# Nanobody mutations against a Methanosarcinales MoaD family protein

The starting design is a 119-residue nanobody (VHH) modelled against the strands and C-terminal tail of a MoaD family protein from Methanosarcinales. All structures and outcomes here are computed predictions, not experimental measurements.

Target sequence: MVIVKFFSTLRNITEVREAIIEQEGSVYDILNALLSNYGDLKEAIFDEKGDIYINILLNGRNIEYLNGPATMVSQHDTLYLFPPIAGG

Starting design: QVQLQESGGGLVQAGGSLRLSCAASGSIESIEVAGWYRQAPGKLRELVAAIDDDGDTNYADSVKGRFTISRDNAKNTVYLQMNSLKAEDTAVYYCNAIIEYRGILGQYWGQGTQVTVSS

This is the structural model for those sequences.
């Protein structure tokens, strides 16, 4: 049971604040599992090459400081999905 | 244009308590996610606690039951109540927040506040 929370324009696409994914795996695996119920997210999350271009936090920590899309996600973890974030 | 300012750090004896504050100022409509990170000398910066716009929280295992993150949206301020402090909690504590203004998201860091726990 992985919780996925959607923010900003991604939330507008899903029309829900969060979803539950009943599998474990890499961030990449969890995102692909979401497409089964939220197919409109595909072009919002993945570029033409299938690479992730959105900002993702695992339990509040940006995955770029972990293993990127290969970061492993366990049950009870929460993923936070944001559209690309403008620099501050 | 957002600034995050931490306060409340200092020297405290083991077993004591401190409350950190992170005040956000500038162009702010909502704080989507905010958190506290810490970095001890020679170590990587690690997440301590995070809180989102629903009030849901996440804690590092090392601080569960001792630290509580909270937020006051009217003041654009995030707090970390740190109880039962241990020497291993000694670190610089940084506030981080993802903040929305006029539909645009930005991520911001504070400059840090030192917490030192003496035995």
């Amino acid at each position: 049971m992985v919780i996925v929370k959607f923010f900003s324009t991604l939330r507008n696409i899903t029309e829900v604040r969060e979803a539950i994914i009943e599998q474990e795996g890499s961030v990449y695996d969890i995102l692909n599992a979401l497409l089964s119920n939220y197919g409109d997210l595909k072009e919002a999350i993945f570029d033409e090459k299938g690479d992730i271009y959105i900002n993702i936090l695992l339990n509040g920590r940006n995955i770029e400081y972990l293993n990127g899309p290969a970061t492993m996600v366990s049950q009870h973890d929460t993923l936070y999905l944001f559209p690309p974030i403008a620099g501050g | 244009q957002v600034q995050l300012q931490e306060s409340g750090g200092g020297l405290v004896q083991a077993g004591g308590s401190l409350r950190l504050s992170c005040a956000a100022s500038g162009s702010i409509e909502s704080i989507e996610v905010a958190g506290w990170y810490r970095q001890a000398p020679g170590k990587l910066r690690e997440l301590v606690a995070a809180i989102d716009d629903d009030g849901d929280t996440n804690y590092a295992d090392s601080v569960k039951g001792r630290f509580t993150i909270s937020r006051d949206n009217a003041k654009n301020t995030v707090y970390l109540q740190m109880n039962s402090l241990k020497a291993e909690d000694t670190a610089v504590y940084y506030c981080n927040a993802i903040i929305e203004y006029r539909g645009i998201l930005g991520q911001y860091w504070g400059q840090g506040t030192q917490v030192t726990v003496s035995s």

Numbering is sequential along each chain, with no antibody scheme applied.

In CDR1, E32 rests on target F7 and F82, and V33 on target Y80 and F82. The CDR2 aspartates D52, D53, D54 and D56 form salt bridges across the target's K5, R11 and R17, while N58 meets target N59 and Y80. Framework residues Y37 and L47 contact target G60. In CDR3, I98 and L105 cover target F82 and I85, and Y108 reaches the target's terminal G88.

Each mutant is compared with the parent sequence, meaning the best design up to that point.

## Q107S

It is Q107S that is evaluated first, and the mutant is predicted to bind about as tightly as the parent sequence. Glutamine and serine at this CDR3 position both only graze target I85, A86 and G88, so shortening the side chain appears to cost little here. Q107 stays.

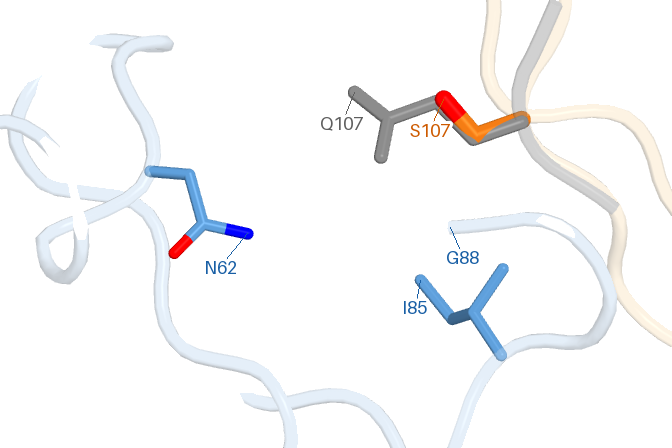
Q107S near target N62, I85 and G88, with the old side chain in gray, the new one in orange and target residues in blue. These views use one predicted model apiece and draw its polar contacts as dashes; the description keeps to bonds found in a majority of the models.

## L105I

Once L105I is in the sequence, predicted affinity is essentially unchanged. Isoleucine keeps target F82 and P83 and adds S8, but gives up leucine's contact with I85 and its backbone hydrogen bond to A86. Binder I98 also leaves target I85. A similarly sized aliphatic side chain seems tolerable despite these losses, and L105 stays.

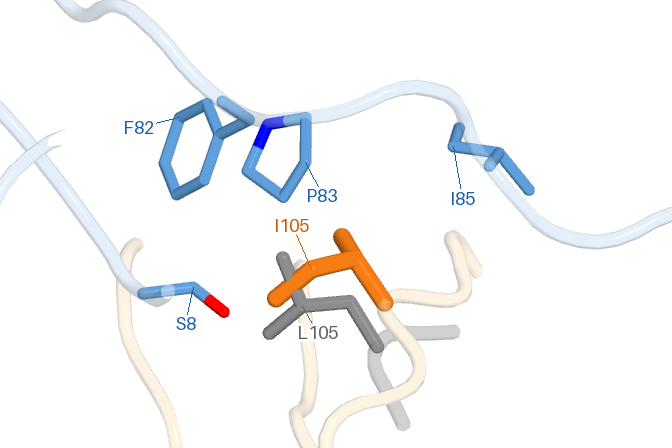
L105I beside target S8, F82, P83 and I85.

## E32D

Carrying E32D, the nanobody is predicted to bind better than the parent sequence. Both acidic side chains lie against target F7 and F82, so the contacts do not explain the gain. The shorter aspartate may fit more easily beside these rings. This mutant becomes the parent sequence.

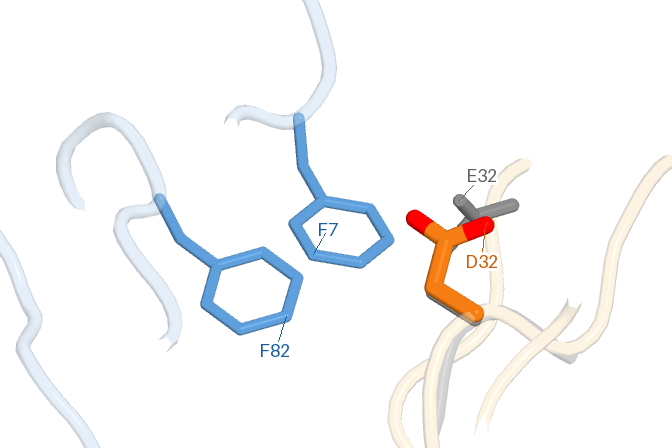
E32D beside target F7 and F82.

## Q107S with D32 in place

It is Q107S again, now alongside D32, and the mutant is predicted to be a far looser binder than the parent sequence. Q107 only brushes target I85, yet with serine no reliable binding arrangement emerges. So light a contact cannot explain the drop, and the earlier neutral result evidently does not transfer to this background. Q107 is retained.

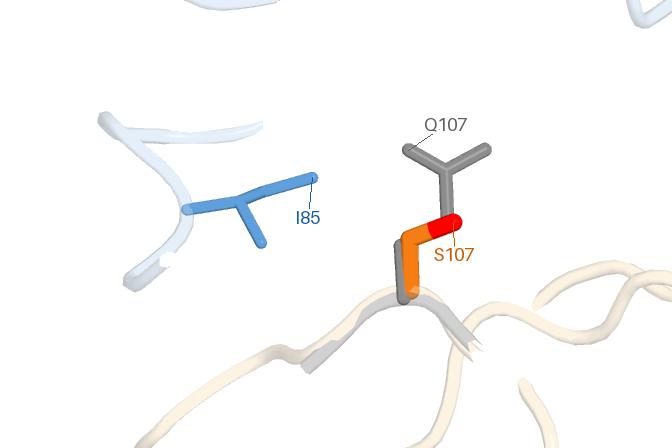
Q107S near target I85, with the mutant laid onto the earlier design's pose.

## V33F

Once V33F is in the sequence, predicted affinity is much higher. Phenylalanine keeps valine's contacts with target Y80 and F82 and extends to L57 and G60. The ring probably fills a hydrophobic patch on the strands that valine only partly covers.

Its neighbours adjust: binder D52 trades its packing and hydrogen bond with target Y80 for contact with F7, D56 settles against target K5, and D32 leaves target F82. F33 joins D32 in the parent sequence.

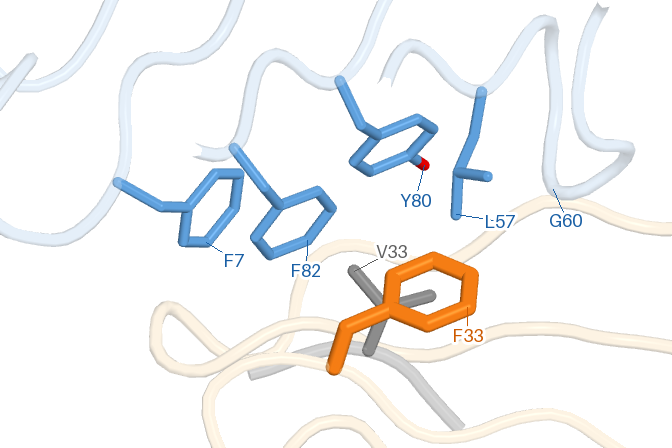
V33F among target F7, L57, G60, Y80 and F82.

## L105F

Carrying L105F, the nanobody is predicted to bind far worse than the parent sequence. The ring keeps target S8, F82 and P83 but loses I85 and the backbone hydrogen bond to A86. Binder I98 loses target I85 too, while D52 regains target Y80. Isoleucine had similar losses without a penalty, though in an earlier background, so the ring's bulk may be the problem. L105 stays.

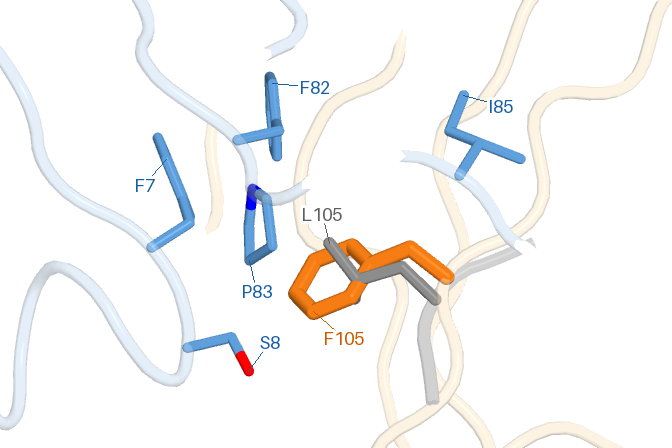
L105F among target F7, S8, F82, P83 and I85.

## G103E

It is G103E that is under evaluation, and the mutant is modelled as about as tight a binder as the parent sequence. Glycine and glutamate at this CDR3 position both merely skim target S8, and the added charge finds no partner on the target. G103 is kept.

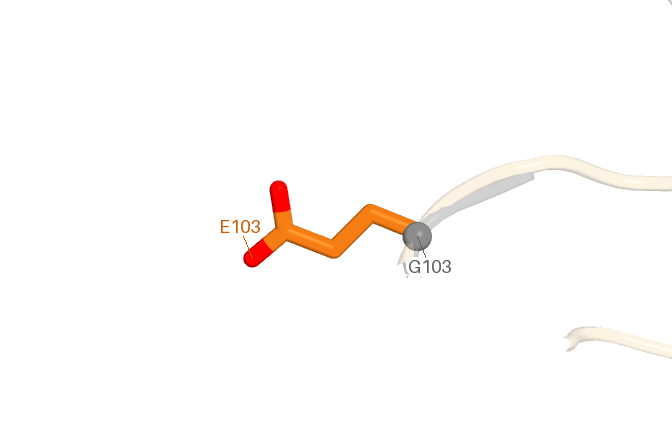
G103E, with no target residue close enough to be drawn.

## E100L

Once E100L is in the sequence, expected affinity is much lower. E100 in CDR3 only grazes target S8, and leucine makes no persistent contact with the target. Binder L105, however, loses target S8 and I85. This suggests that glutamate matters indirectly, perhaps by supporting the loop shape that positions L105. E100 stays.

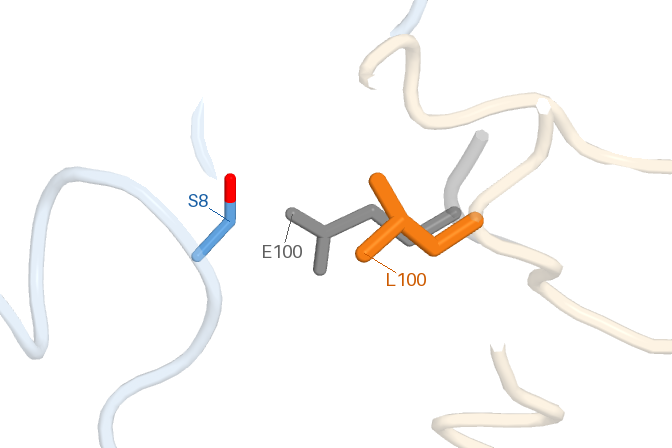
E100L near target S8.

## N58I

Carrying N58I, the nanobody is predicted to bind far worse than the parent sequence. Asparagine lies against target N59, whereas isoleucine meets target F7, Y80 and F82 with the nanobody docked differently. These hydrophobic contacts therefore belong to another arrangement and are not additions to the existing interface. The polar side chain may help set the original orientation, and N58 is kept.

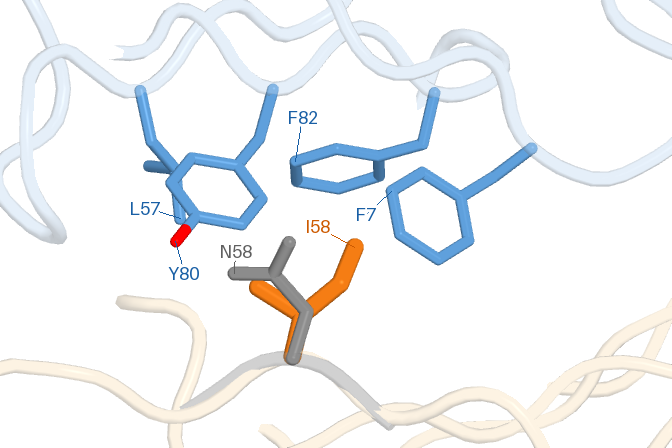
N58I near target F7, L57, Y80 and F82, with the old binder laid onto the new pose.

## G103L

It is G103L that is evaluated, and the mutant is expected to bind about as tightly as the parent sequence. Leucine, like glycine, hardly reaches target S8. With both a charged and a hydrophobic replacement neutral, this position probably lies outside the working interface. G103 remains.

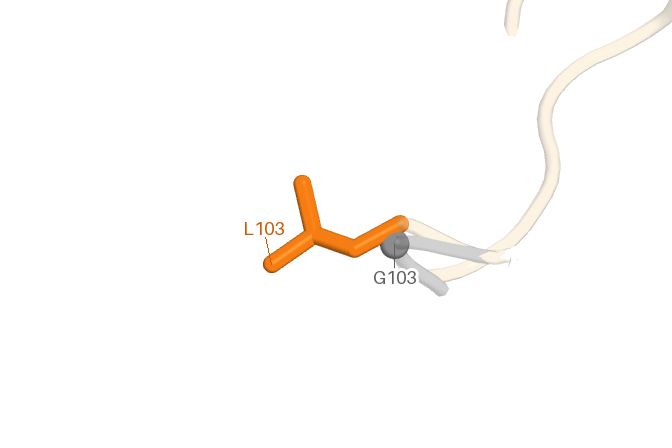
G103L, with no target residue close enough to be drawn.

## G106Y

Once G106Y is in the sequence, predicted affinity is higher. Glycine at this CDR3 position only brushes target I85 and A86, while tyrosine lies along A86, G87 and G88. That tail has almost no side chains, so its exposed backbone plausibly suits a flat ring. Y106 joins D32 and F33 in the parent sequence.

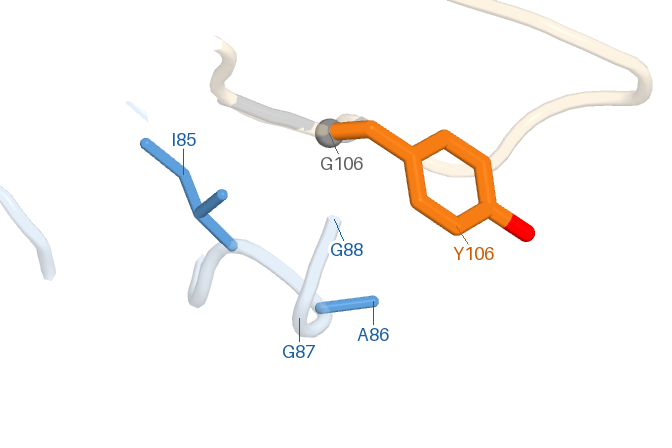
G106Y beside target I85, A86, G87 and G88.

## Y106Q

Carrying Y106Q, the nanobody is predicted to bind far worse than the parent sequence. Glutamine gives up the ring's contact with target G87 and G88 and only skims A86. Binder Y108 loses target G88 as well. Having a side chain here is apparently not enough, and the broad aromatic face is the likely benefit. Y106 stays.

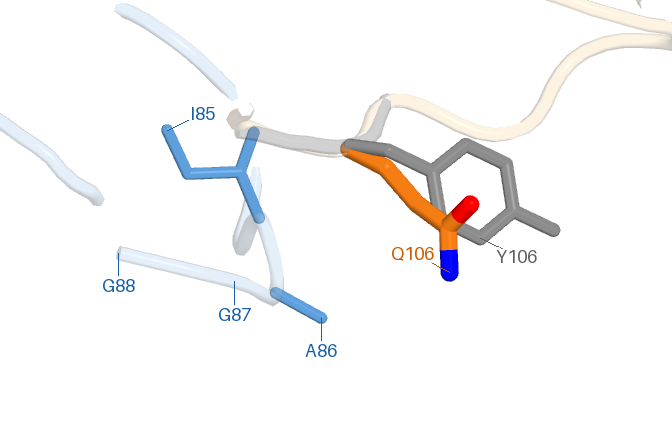
Y106Q beside target I85, A86, G87 and G88.

## D56Y

It is D56Y that is under evaluation, and the mutant is predicted to be about as tight a binder as the parent sequence. Aspartate forms a salt bridge with target K5 but sits near the like charge of target E18. Tyrosine removes both interactions, lies against target I3, K5, T78 and Y80, and hydrogen bonds to T78. Binder D54 picks up a salt bridge to target K5. The gains and losses seem to cancel, and D56 is kept.

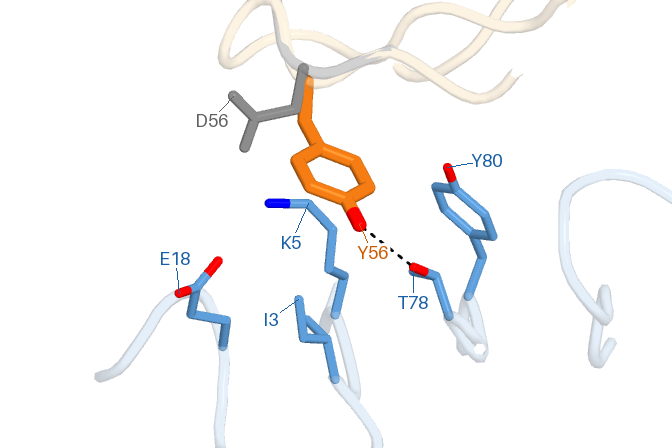
D56Y among target I3, K5, E18, T78 and Y80.

## F33Y

Once F33Y is in the sequence, computed affinity is lower. Both rings contact target L57, Y80 and F82, and binder D52 gains packing on target K5, so no lost contact accounts for the decline. The added hydroxyl may be poorly accommodated on this largely hydrophobic patch, where it finds no hydrogen bond partner on the target. F33 stays.

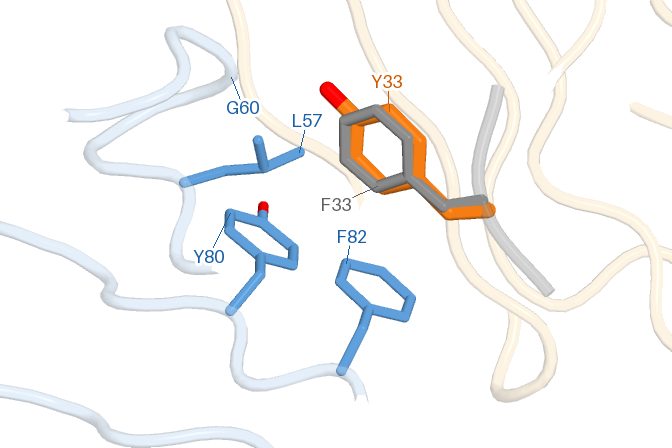
F33Y among target L57, G60, Y80 and F82.

## N58F

Carrying N58F, the nanobody is predicted to bind worse than the parent sequence. Phenylalanine still touches target N59 and adds T78 and Y80, but cannot make asparagine's hydrogen bond to N59. Binder Y37 loses its hydrogen bond to the target G60 backbone, and D54 its packing on target R17. Binder D52 moves from target F7 to Y80, where it hydrogen bonds, and D53 takes up target F7.

As with isoleucine, new hydrophobic contact does not seem to make up for disturbing this polar edge. N58 is retained.

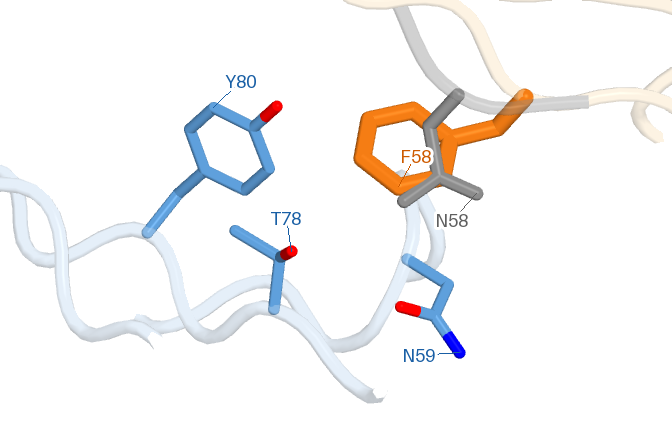
N58F beside target N59, T78 and Y80.

## I98V

It is I98V that is evaluated, and the mutant is predicted to be a looser binder than the parent sequence. Valine still reaches target F82 and I85, and binder D52 gains packing on target K5. The partners at position 98 are unchanged, so the likely cost is a less complete fit from a side chain one carbon smaller. I98 stays.

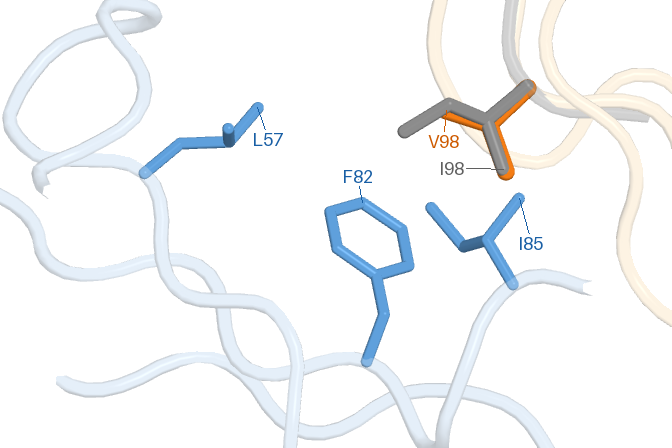
I98V beside target L57, F82 and I85.

## D54Y

Once D54Y is in the sequence, predicted affinity is about the same. Tyrosine still lies against target R17, but both D54's and D53's salt bridges to that arginine disappear, as does binder D56's packing on target K5. A ring against arginine may compensate, or these salt bridges may contribute little. D54 is kept.

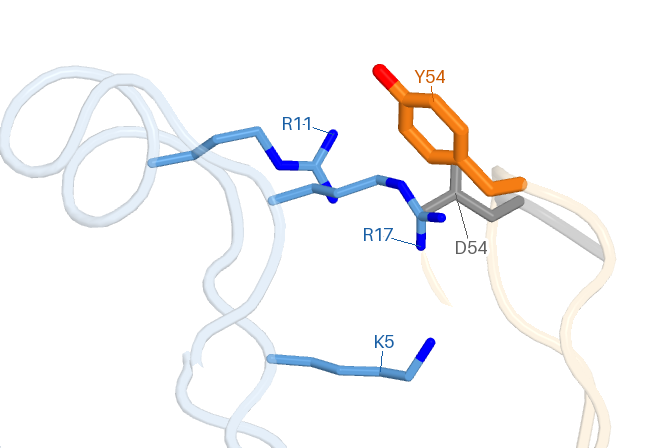
D54Y near target K5, R11 and R17.

## D52N

Carrying D52N, the nanobody is predicted to bind far worse than the parent sequence. Asparagine keeps the contact with target F7 but loses the salt bridge to K5. Binder D32 also leaves target F7, and binder N58 loses its hydrogen bond to target N59. Since the two side chains are nearly the same shape, the negative charge is probably what anchors this region. D52 stays.

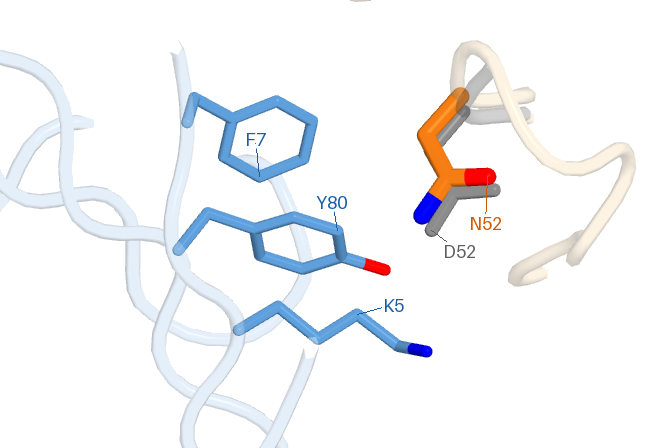
D52N among target K5, F7 and Y80.

## D54F

It is D54F that is under evaluation, and the mutant is modelled as about as tight a binder as the parent sequence. Phenylalanine rests on target R17 as tyrosine does, again at the expense of the D53 and D54 salt bridges to it and of D56's packing on target K5. Position 54 seems to accept either an acid or a ring, with or without a hydroxyl. D54 remains.

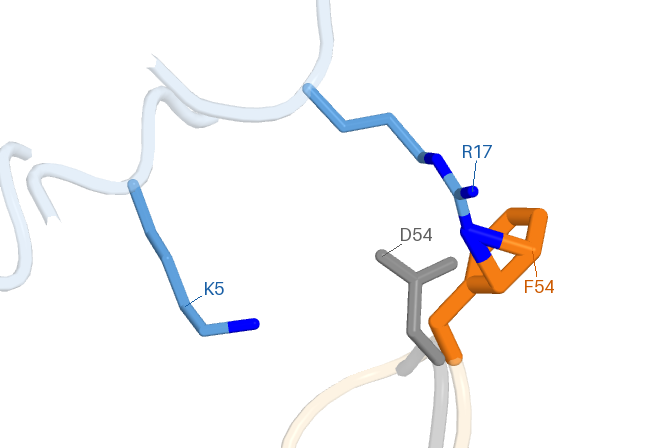
D54F near target K5 and R17.

## The design with E32D, V33F and G106Y

The best design overall carries E32D, V33F and G106Y. It is predicted to bind far better than the starting design, and its interface is modelled with confidence.

Final design: QVQLQESGGGLVQAGGSLRLSCAASGSIESIDFAGWYRQAPGKLRELVAAIDDDGDTNYADSVKGRFTISRDNAKNTVYLQMNSLKAEDTAVYYCNAIIEYRGILYQYWGQGTQVTVSS

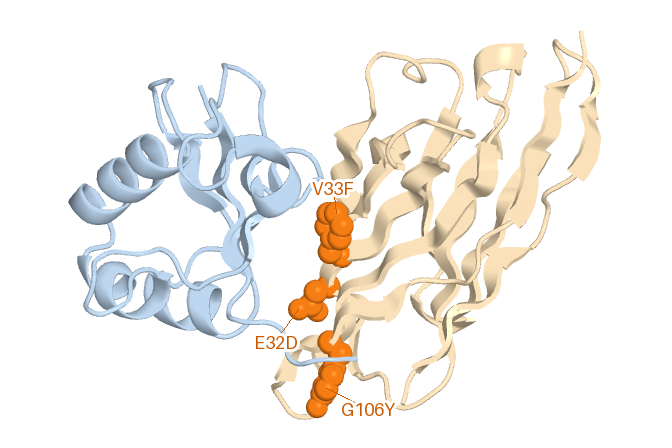
The final complex, with the target in pale blue, the nanobody in pale orange and the side chains that differ from the start as orange spheres.

## What this target wants from a binder

The predictions favor close hydrophobic coverage of the target's L57, Y80, F82 and I85. On the binder, that means phenylalanine at 33 over valine or tyrosine, isoleucine at 98 over valine, and leucine at 105, where isoleucine is tolerated in the starting design. They also favor tyrosine at 106, lying along the target's tail from A86 to G88.

Around that core, the preferred binder residues are aspartate at 32 beside target F7, a negative charge at 52 paired with target K5, and asparagine at 58 hydrogen bonding to target N59. Binder positions 54 and 56 accept the aromatic residues tried, and 103 accepts glutamate or leucine, all without predicted gain.

The predictions argue against neutralizing binder D52, making 58 hydrophobic, placing phenylalanine at 105 or glutamine at 106, and assuming that a lightly touching residue is free to change. E100L and, once D32 is present, Q107S both sharply lower predicted affinity, although the original side chains hardly meet the target.